Designing a minibinder against an acyl carrier protein

How does a protein cover a strip of hydrophobic side chains that is ringed by carboxylates? Burying nonpolar surface is generally favorable, but taking water away from the neighboring charges has a cost. That was the problem posed by this site on the acyl carrier protein of Phaeodactylum tricornutum.

The target sequence was: MKDNFTRLQSIVGKQLGIDPSKVKLESDFGRELGADSLDVVELVMAIEDEFEVNIEDQSASQIATVQDVLNYLERN

The starting design, an 86-residue minibinder, was: SPNWSPAERARRARDDLRSFRARLQNLLGLARRLAAEGPDLLDRLRRVLRKLTDHYADRAVSPGVADEVRRLGAALWAKVQAVFAQ

On the target, Leu38, Val41 and Met45 formed the strip, with Asp36, Asp39, Glu42, Glu48 and Asp49 around it and a loop from Val53 to Glu56 beyond. The binder faced this surface with its first two helices. Each candidate made one change to the best design so far, which we will call the parent sequence. All structures and binding effects here were computed, and none was measured.

1. We began with L34I, in binder helix 1, where the leucine touched the target's Leu38. Relative to the parent sequence, the change was predicted to make a poorer binder. The isoleucine held no steady contact, although the binder's Arg23 gained a hydrogen bond to the backbone of target Ile55. Branching closer to the backbone probably cost the side chain its reach.

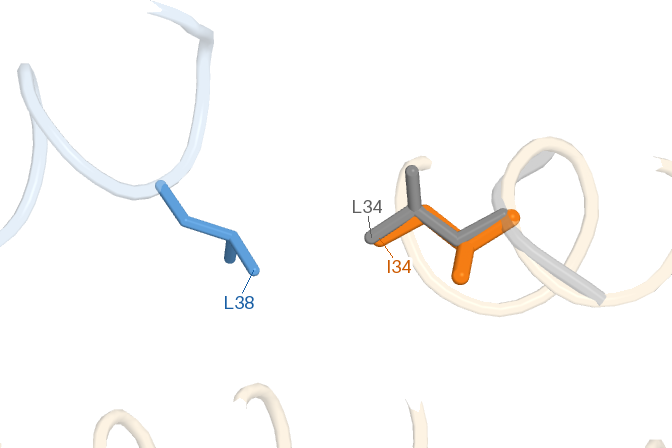
The L34I change is shown near target Leu38, with the old side chain gray, the new one orange and the target residue blue. Here and below, any dashes link polar atoms that lie close in one sampled model; some don't hold up in repeat predictions, and the text doesn't count them.

2. L52I altered a helix 2 leucine that rested against the target's Met45. This candidate performed far worse than the parent sequence in the calculations. It could not be placed reliably on the target, so we could only infer that isomers of equal size were not interchangeable here.

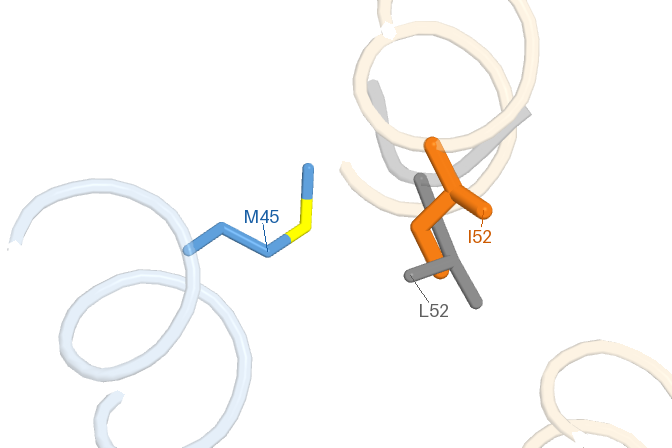
The L52I change is shown with target Met45.

3. V48F replaced a helix 2 valine nestled among the target's Leu38, Val41 and Glu42. In simulations, the variant was predicted to bind far less favorably than the parent sequence. No dependable arrangement of the complex emerged. An aromatic ring was probably too large for the space.

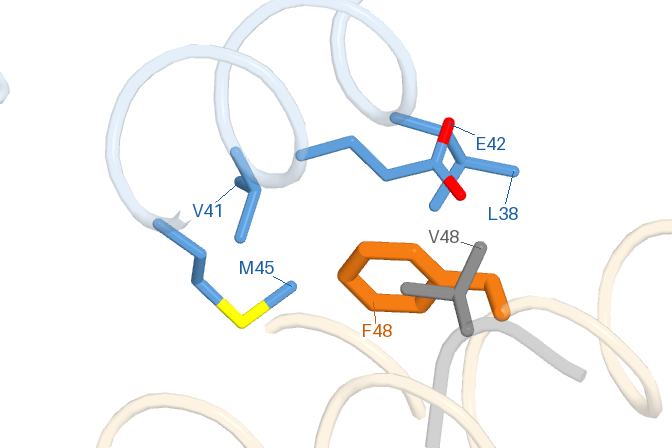
The V48F change appears with target Leu38, Val41, Glu42 and Met45.

4. L30I changed a helix 1 leucine that touched the target's Ser37. The modelled complex held together more tightly, and this candidate became the parent sequence. Isoleucine kept Ser37 and also reached the target's Leu38, suggesting that its shape covered this end of the strip better.

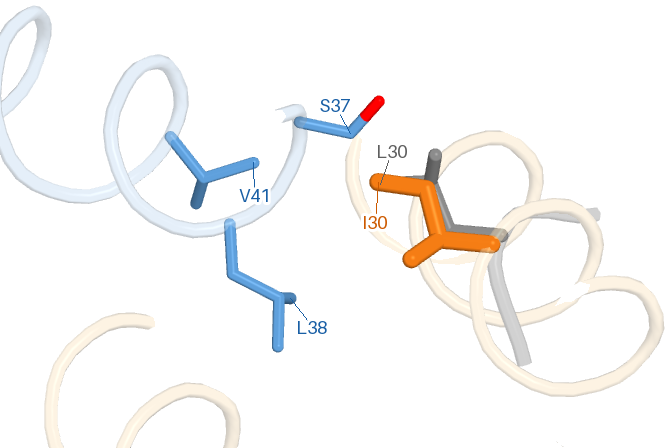
The L30I change appears with target Ser37, Leu38 and Val41.

5. R23I replaced a helix 1 arginine that formed a salt bridge with the target's Glu48 and leaned on its Asp57. The change made a far poorer predicted binder than the parent sequence. Isoleucine touched target Val41 instead. Elsewhere, polar contacts appeared, while binder Ile30 lost target Leu38 and binder Lys51 lost target Met45. A new nonpolar contact apparently could not repay the lost charge pair and packing.

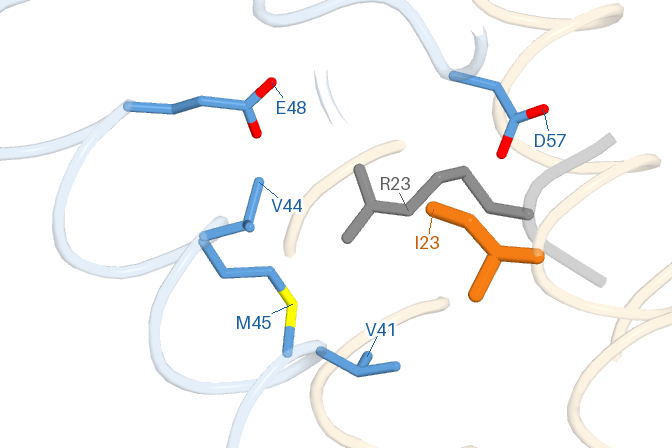
The R23I change is shown with target Val41, Val44, Met45, Glu48 and Asp57.

6. D58R reversed the charge of a helix 2 aspartate that had no lasting contact with the target. The variant was predicted to outperform the parent sequence and was carried forward. Arg58 formed a salt bridge with target Asp49, and the binder's Arg59 switched its own bridge from target Glu48 to Asp49. The change likely turned repulsion into attraction.

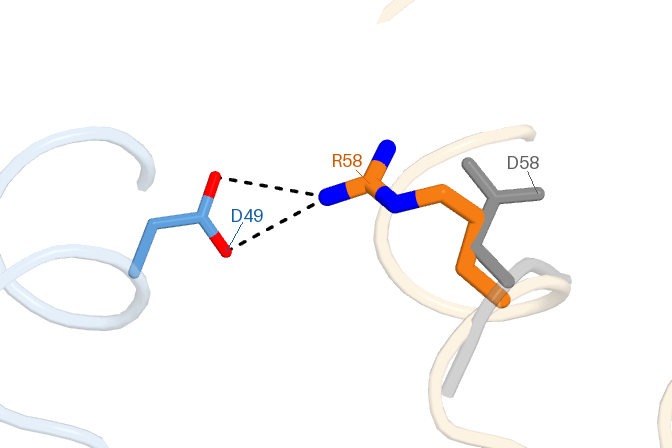
The D58R change is shown with target Asp49.

7. H55K replaced a helix 2 histidine that lay against the target's Met45 and hydrogen-bonded to its Glu48 and Asp49. Computed binding was less favorable than for the parent sequence. Lysine touched Glu48 and paired with Asp49, but left Met45, and the binder's Arg58 and Arg59 both lost their bridges to Asp49. The added charge seemed to compete with its neighbors.

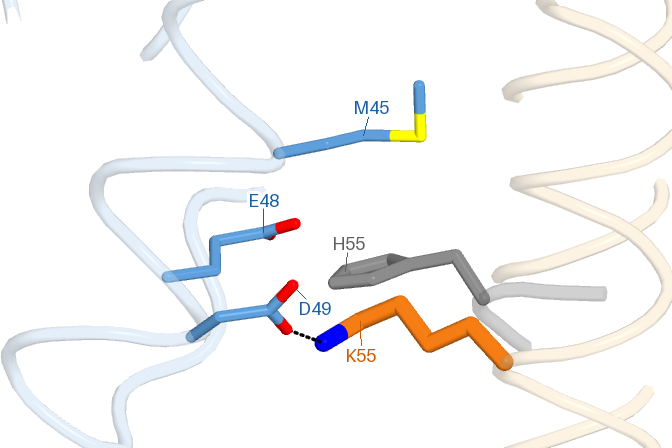
The H55K change appears with target Met45, Glu48 and Asp49.

8. R44F changed a helix 2 arginine that bridged to the target's Asp36 and Asp39 while lying along its Leu38. The complex was predicted to be much weaker than with the parent sequence. Its geometry was too uncertain to read contacts from, but a phenyl ring presumably offered the two carboxylates no substitute for a positive charge.

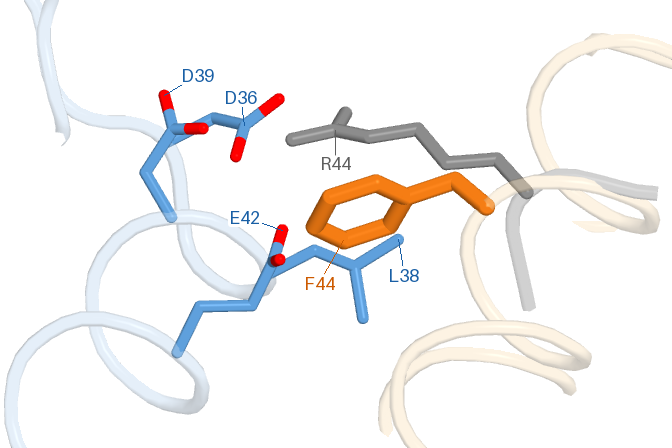
The R44F variant is laid onto the earlier design's pose, with target Asp36, Leu38, Asp39 and Glu42.

9. S19R lengthened a helix 1 serine that had no steady partner on the target. The change made a better predicted binder and joined L30I/D58R in the parent sequence. Arg19 lay against the target's Asn54 and Glu56 and formed a salt bridge with the latter. The binder's Arg18 also paired with Glu56, and its Arg23 bonded to the backbone of target Ile55. Engaging this loop probably explained the gain.

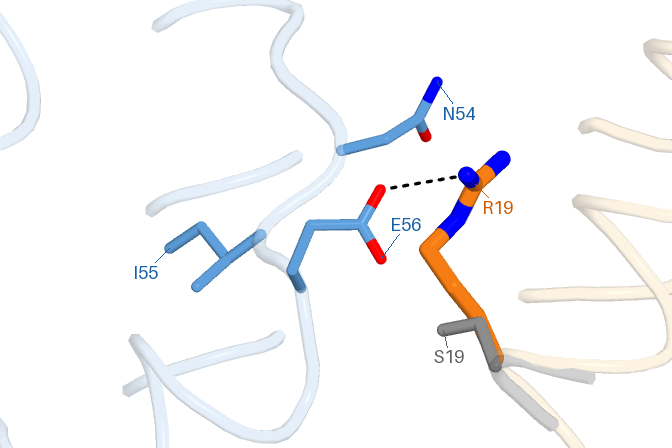
The S19R change appears with target Asn54, Ile55 and Glu56.

10. Y56F removed the hydroxyl from a helix 2 tyrosine that only grazed the target's Glu48. In the calculations it performed on par with the parent sequence, which was retained. Phenylalanine made no persistent contact, suggesting that the hydroxyl had contributed little.

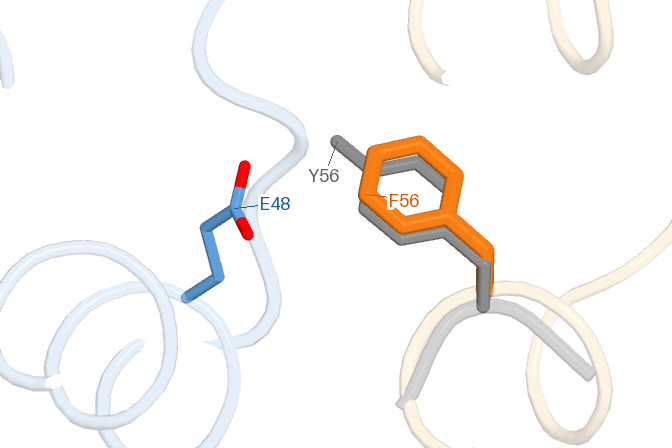
The Y56F change is shown with target Glu48.

11. R59K replaced a helix 2 arginine that paired with target Asp49, touched Glu48, and hydrogen-bonded to Asn54 and the backbones of Glu48 and Val53. The variant was predicted to bind about as favorably as the parent sequence and was not adopted. Lysine kept the Val53 and Asn54 bonds, and binder Arg33 gained one to target Ser37. The arginine's other contacts may have been dispensable, or their loss offset.

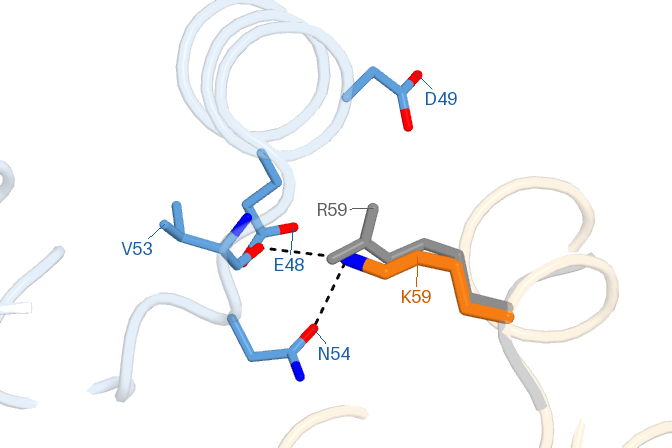
The R59K change appears with target Glu48, Asp49, Val53 and Asn54.

12. I30V shortened the helix 1 isoleucine that covered the target's Ser37 and Leu38. The computed complex was less tight than that of the parent sequence. Valine touched the same residues, so the contacts alone did not explain this. It may simply have buried less surface.

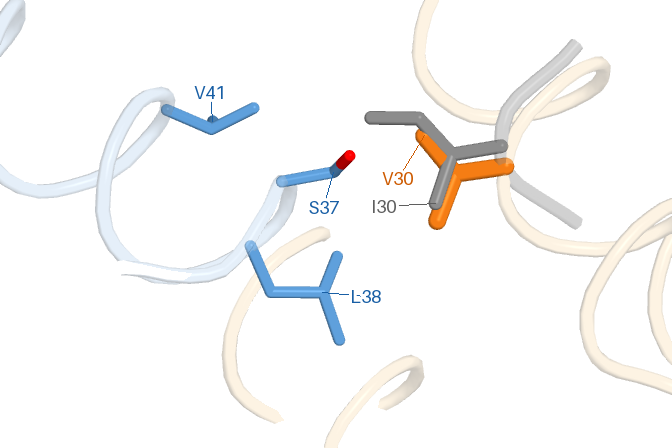
The I30V change is shown with target Ser37, Leu38 and Val41.

13. R44L returned to the helix 2 arginine that engaged the target's Asp36, Asp39 and Leu38. Relative to the parent sequence, it made a far poorer predicted binder, with no trustworthy bound structure. Aliphatic and aromatic replacements had now fared alike, pointing to the salt bridges as the likely requirement.

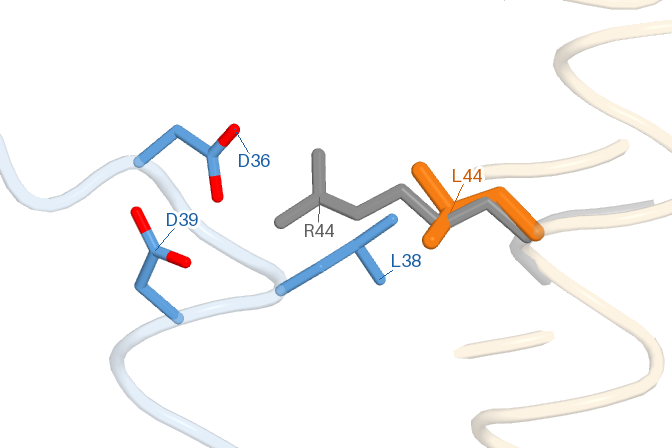
The R44L change appears with target Asp36, Leu38 and Asp39.

14. R12E reversed the charge of a helix 1 arginine that brushed the target's Asn54. Its predicted performance matched that of the parent sequence, which stayed in place. Glutamate found no steady partner, and binder Arg23 traded its backbone bond from target Ile55 to Val41. Position 12 was probably too peripheral for its charge to matter.

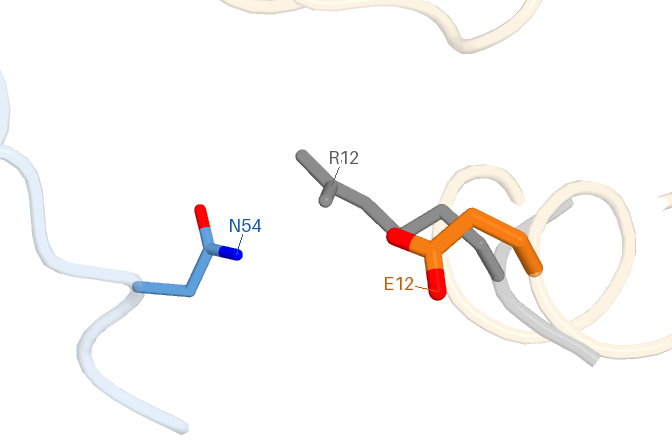
The R12E change is shown with target Asn54.

15. R23T replaced the helix 1 arginine that paired with the target's Glu48 and bonded to its Ile55 backbone. In simulations, the variant was predicted to bind less favorably than the parent sequence. Threonine only skimmed target Asp57, while binder Arg19 moved its salt bridge from target Glu56 to Glu48. That shift may have partly filled the vacancy, at the loop's expense.

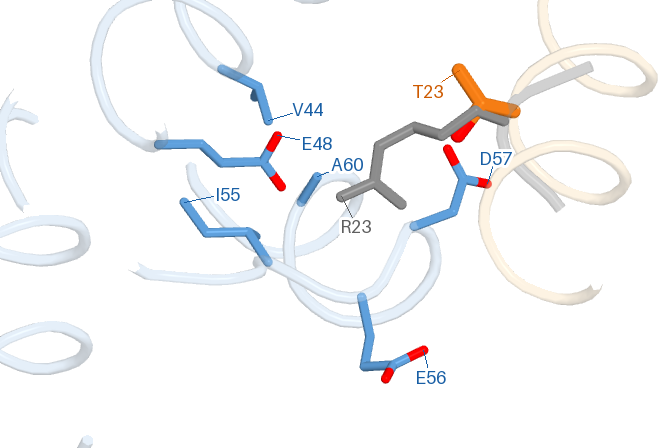
The R23T change appears with target residues including Glu48, Ile55, Glu56 and Asp57.

16. I30N put an amide in place of the helix 1 isoleucine on the target's Ser37 and Leu38. The modelled complex was far less tight than with the parent sequence. Asparagine kept only Ser37. Leucine had also missed Leu38, so the size of this loss may have reflected the added cost of burying a polar group.

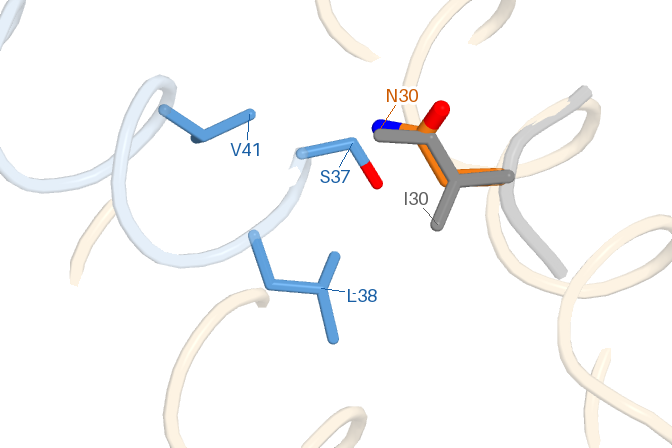
The I30N change is shown with target Ser37, Leu38 and Val41.

17. H55N changed the helix 2 histidine that spanned the target's Met45, Glu48 and Asp49. It made a much poorer predicted binder than the parent sequence. Asparagine scarcely reached Met45 and Asp49, and binder Arg59 lost its hold on Glu48 and Asp49. Together with the lysine result, this suggested that the ring's combination of packing and hydrogen bonding mattered.

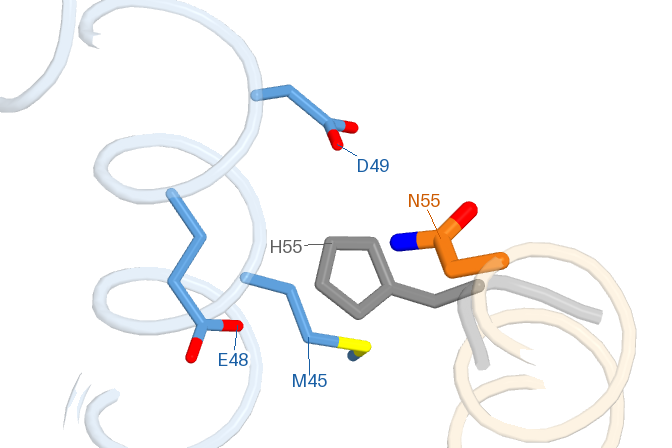
The H55N change appears with target Met45, Glu48 and Asp49.

18. L52E placed a carboxylate where the helix 2 leucine met the target's Met45. This candidate was computed to perform far worse than the parent sequence. Glutamate still touched Met45, while binder Arg19 lost its bridge to target Glu56. A negative charge was probably costly against a nonpolar patch surrounded by acids.

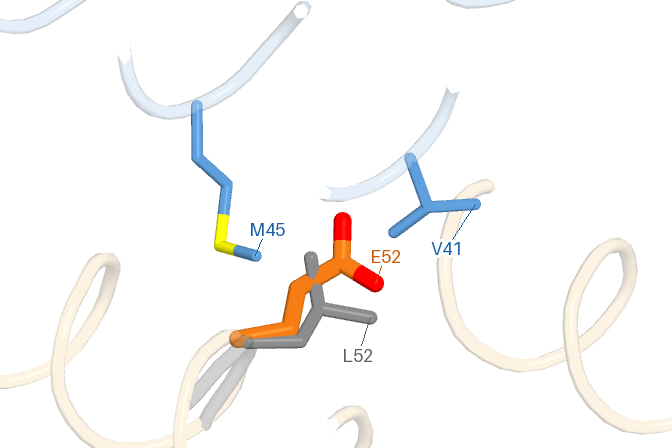
The L52E change is shown with target Val41 and Met45.

19. L27I altered a helix 1 leucine in marginal contact with the target's Leu38. Modelled binding was less favorable than for the parent sequence. Isoleucine settled against target Val41, so the contacts offered no clear explanation. Its weaker preference for helices may have contributed.

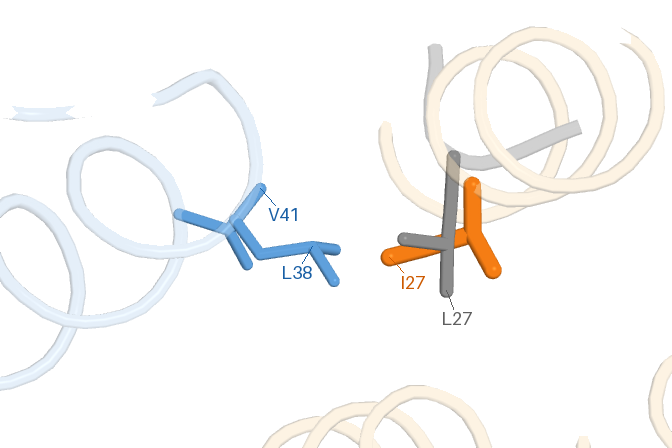
The L27I change appears with target Leu38 and Val41.

The best design of the series was candidate 9, carrying S19R/L30I/D58R. It was predicted to bind far better than the starting design, with a confidently modelled interface.

Its sequence was: SPNWSPAERARRARDDLRRFRARLQNLLGIARRLAAEGPDLLDRLRRVLRKLTDHYARRAVSPGVADEVRRLGAALWAKVQAVFAQ

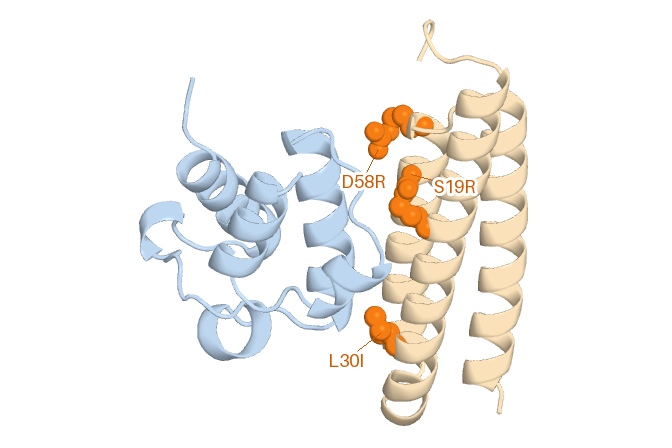
The whole final complex is shown with the target pale blue, the binder pale orange and the S19R/L30I/D58R side chains as orange spheres.

What, then, did this target want from a binder? Over its hydrophobic strip, the predictions favored closely fitted aliphatic side chains: binder Ile30 on target Ser37 and Leu38, Val48 on target Leu38 and Val41, and Leu52 on target Met45. They also preferred leucine to isoleucine at binder positions 27 and 34. Where the strip met the acids, they favored the binder's His55, which could both pack and hydrogen-bond.

Around the rim, the predictions favored long, positive side chains within reach of particular carboxylates: binder Arg44 for target Asp36 and Asp39, Arg23 for target Glu48, Arg58 for target Asp49, and Arg19 for target Glu56. Binder positions 12, 56 and 59 tolerated the one substitution each received. The things to avoid in the binder, by these predictions, were bulk at 48, a smaller or polar residue at 30, beta branching or negative charge at 52, lysine or asparagine at 55, and uncharged replacements for the arginines at 23 and 44.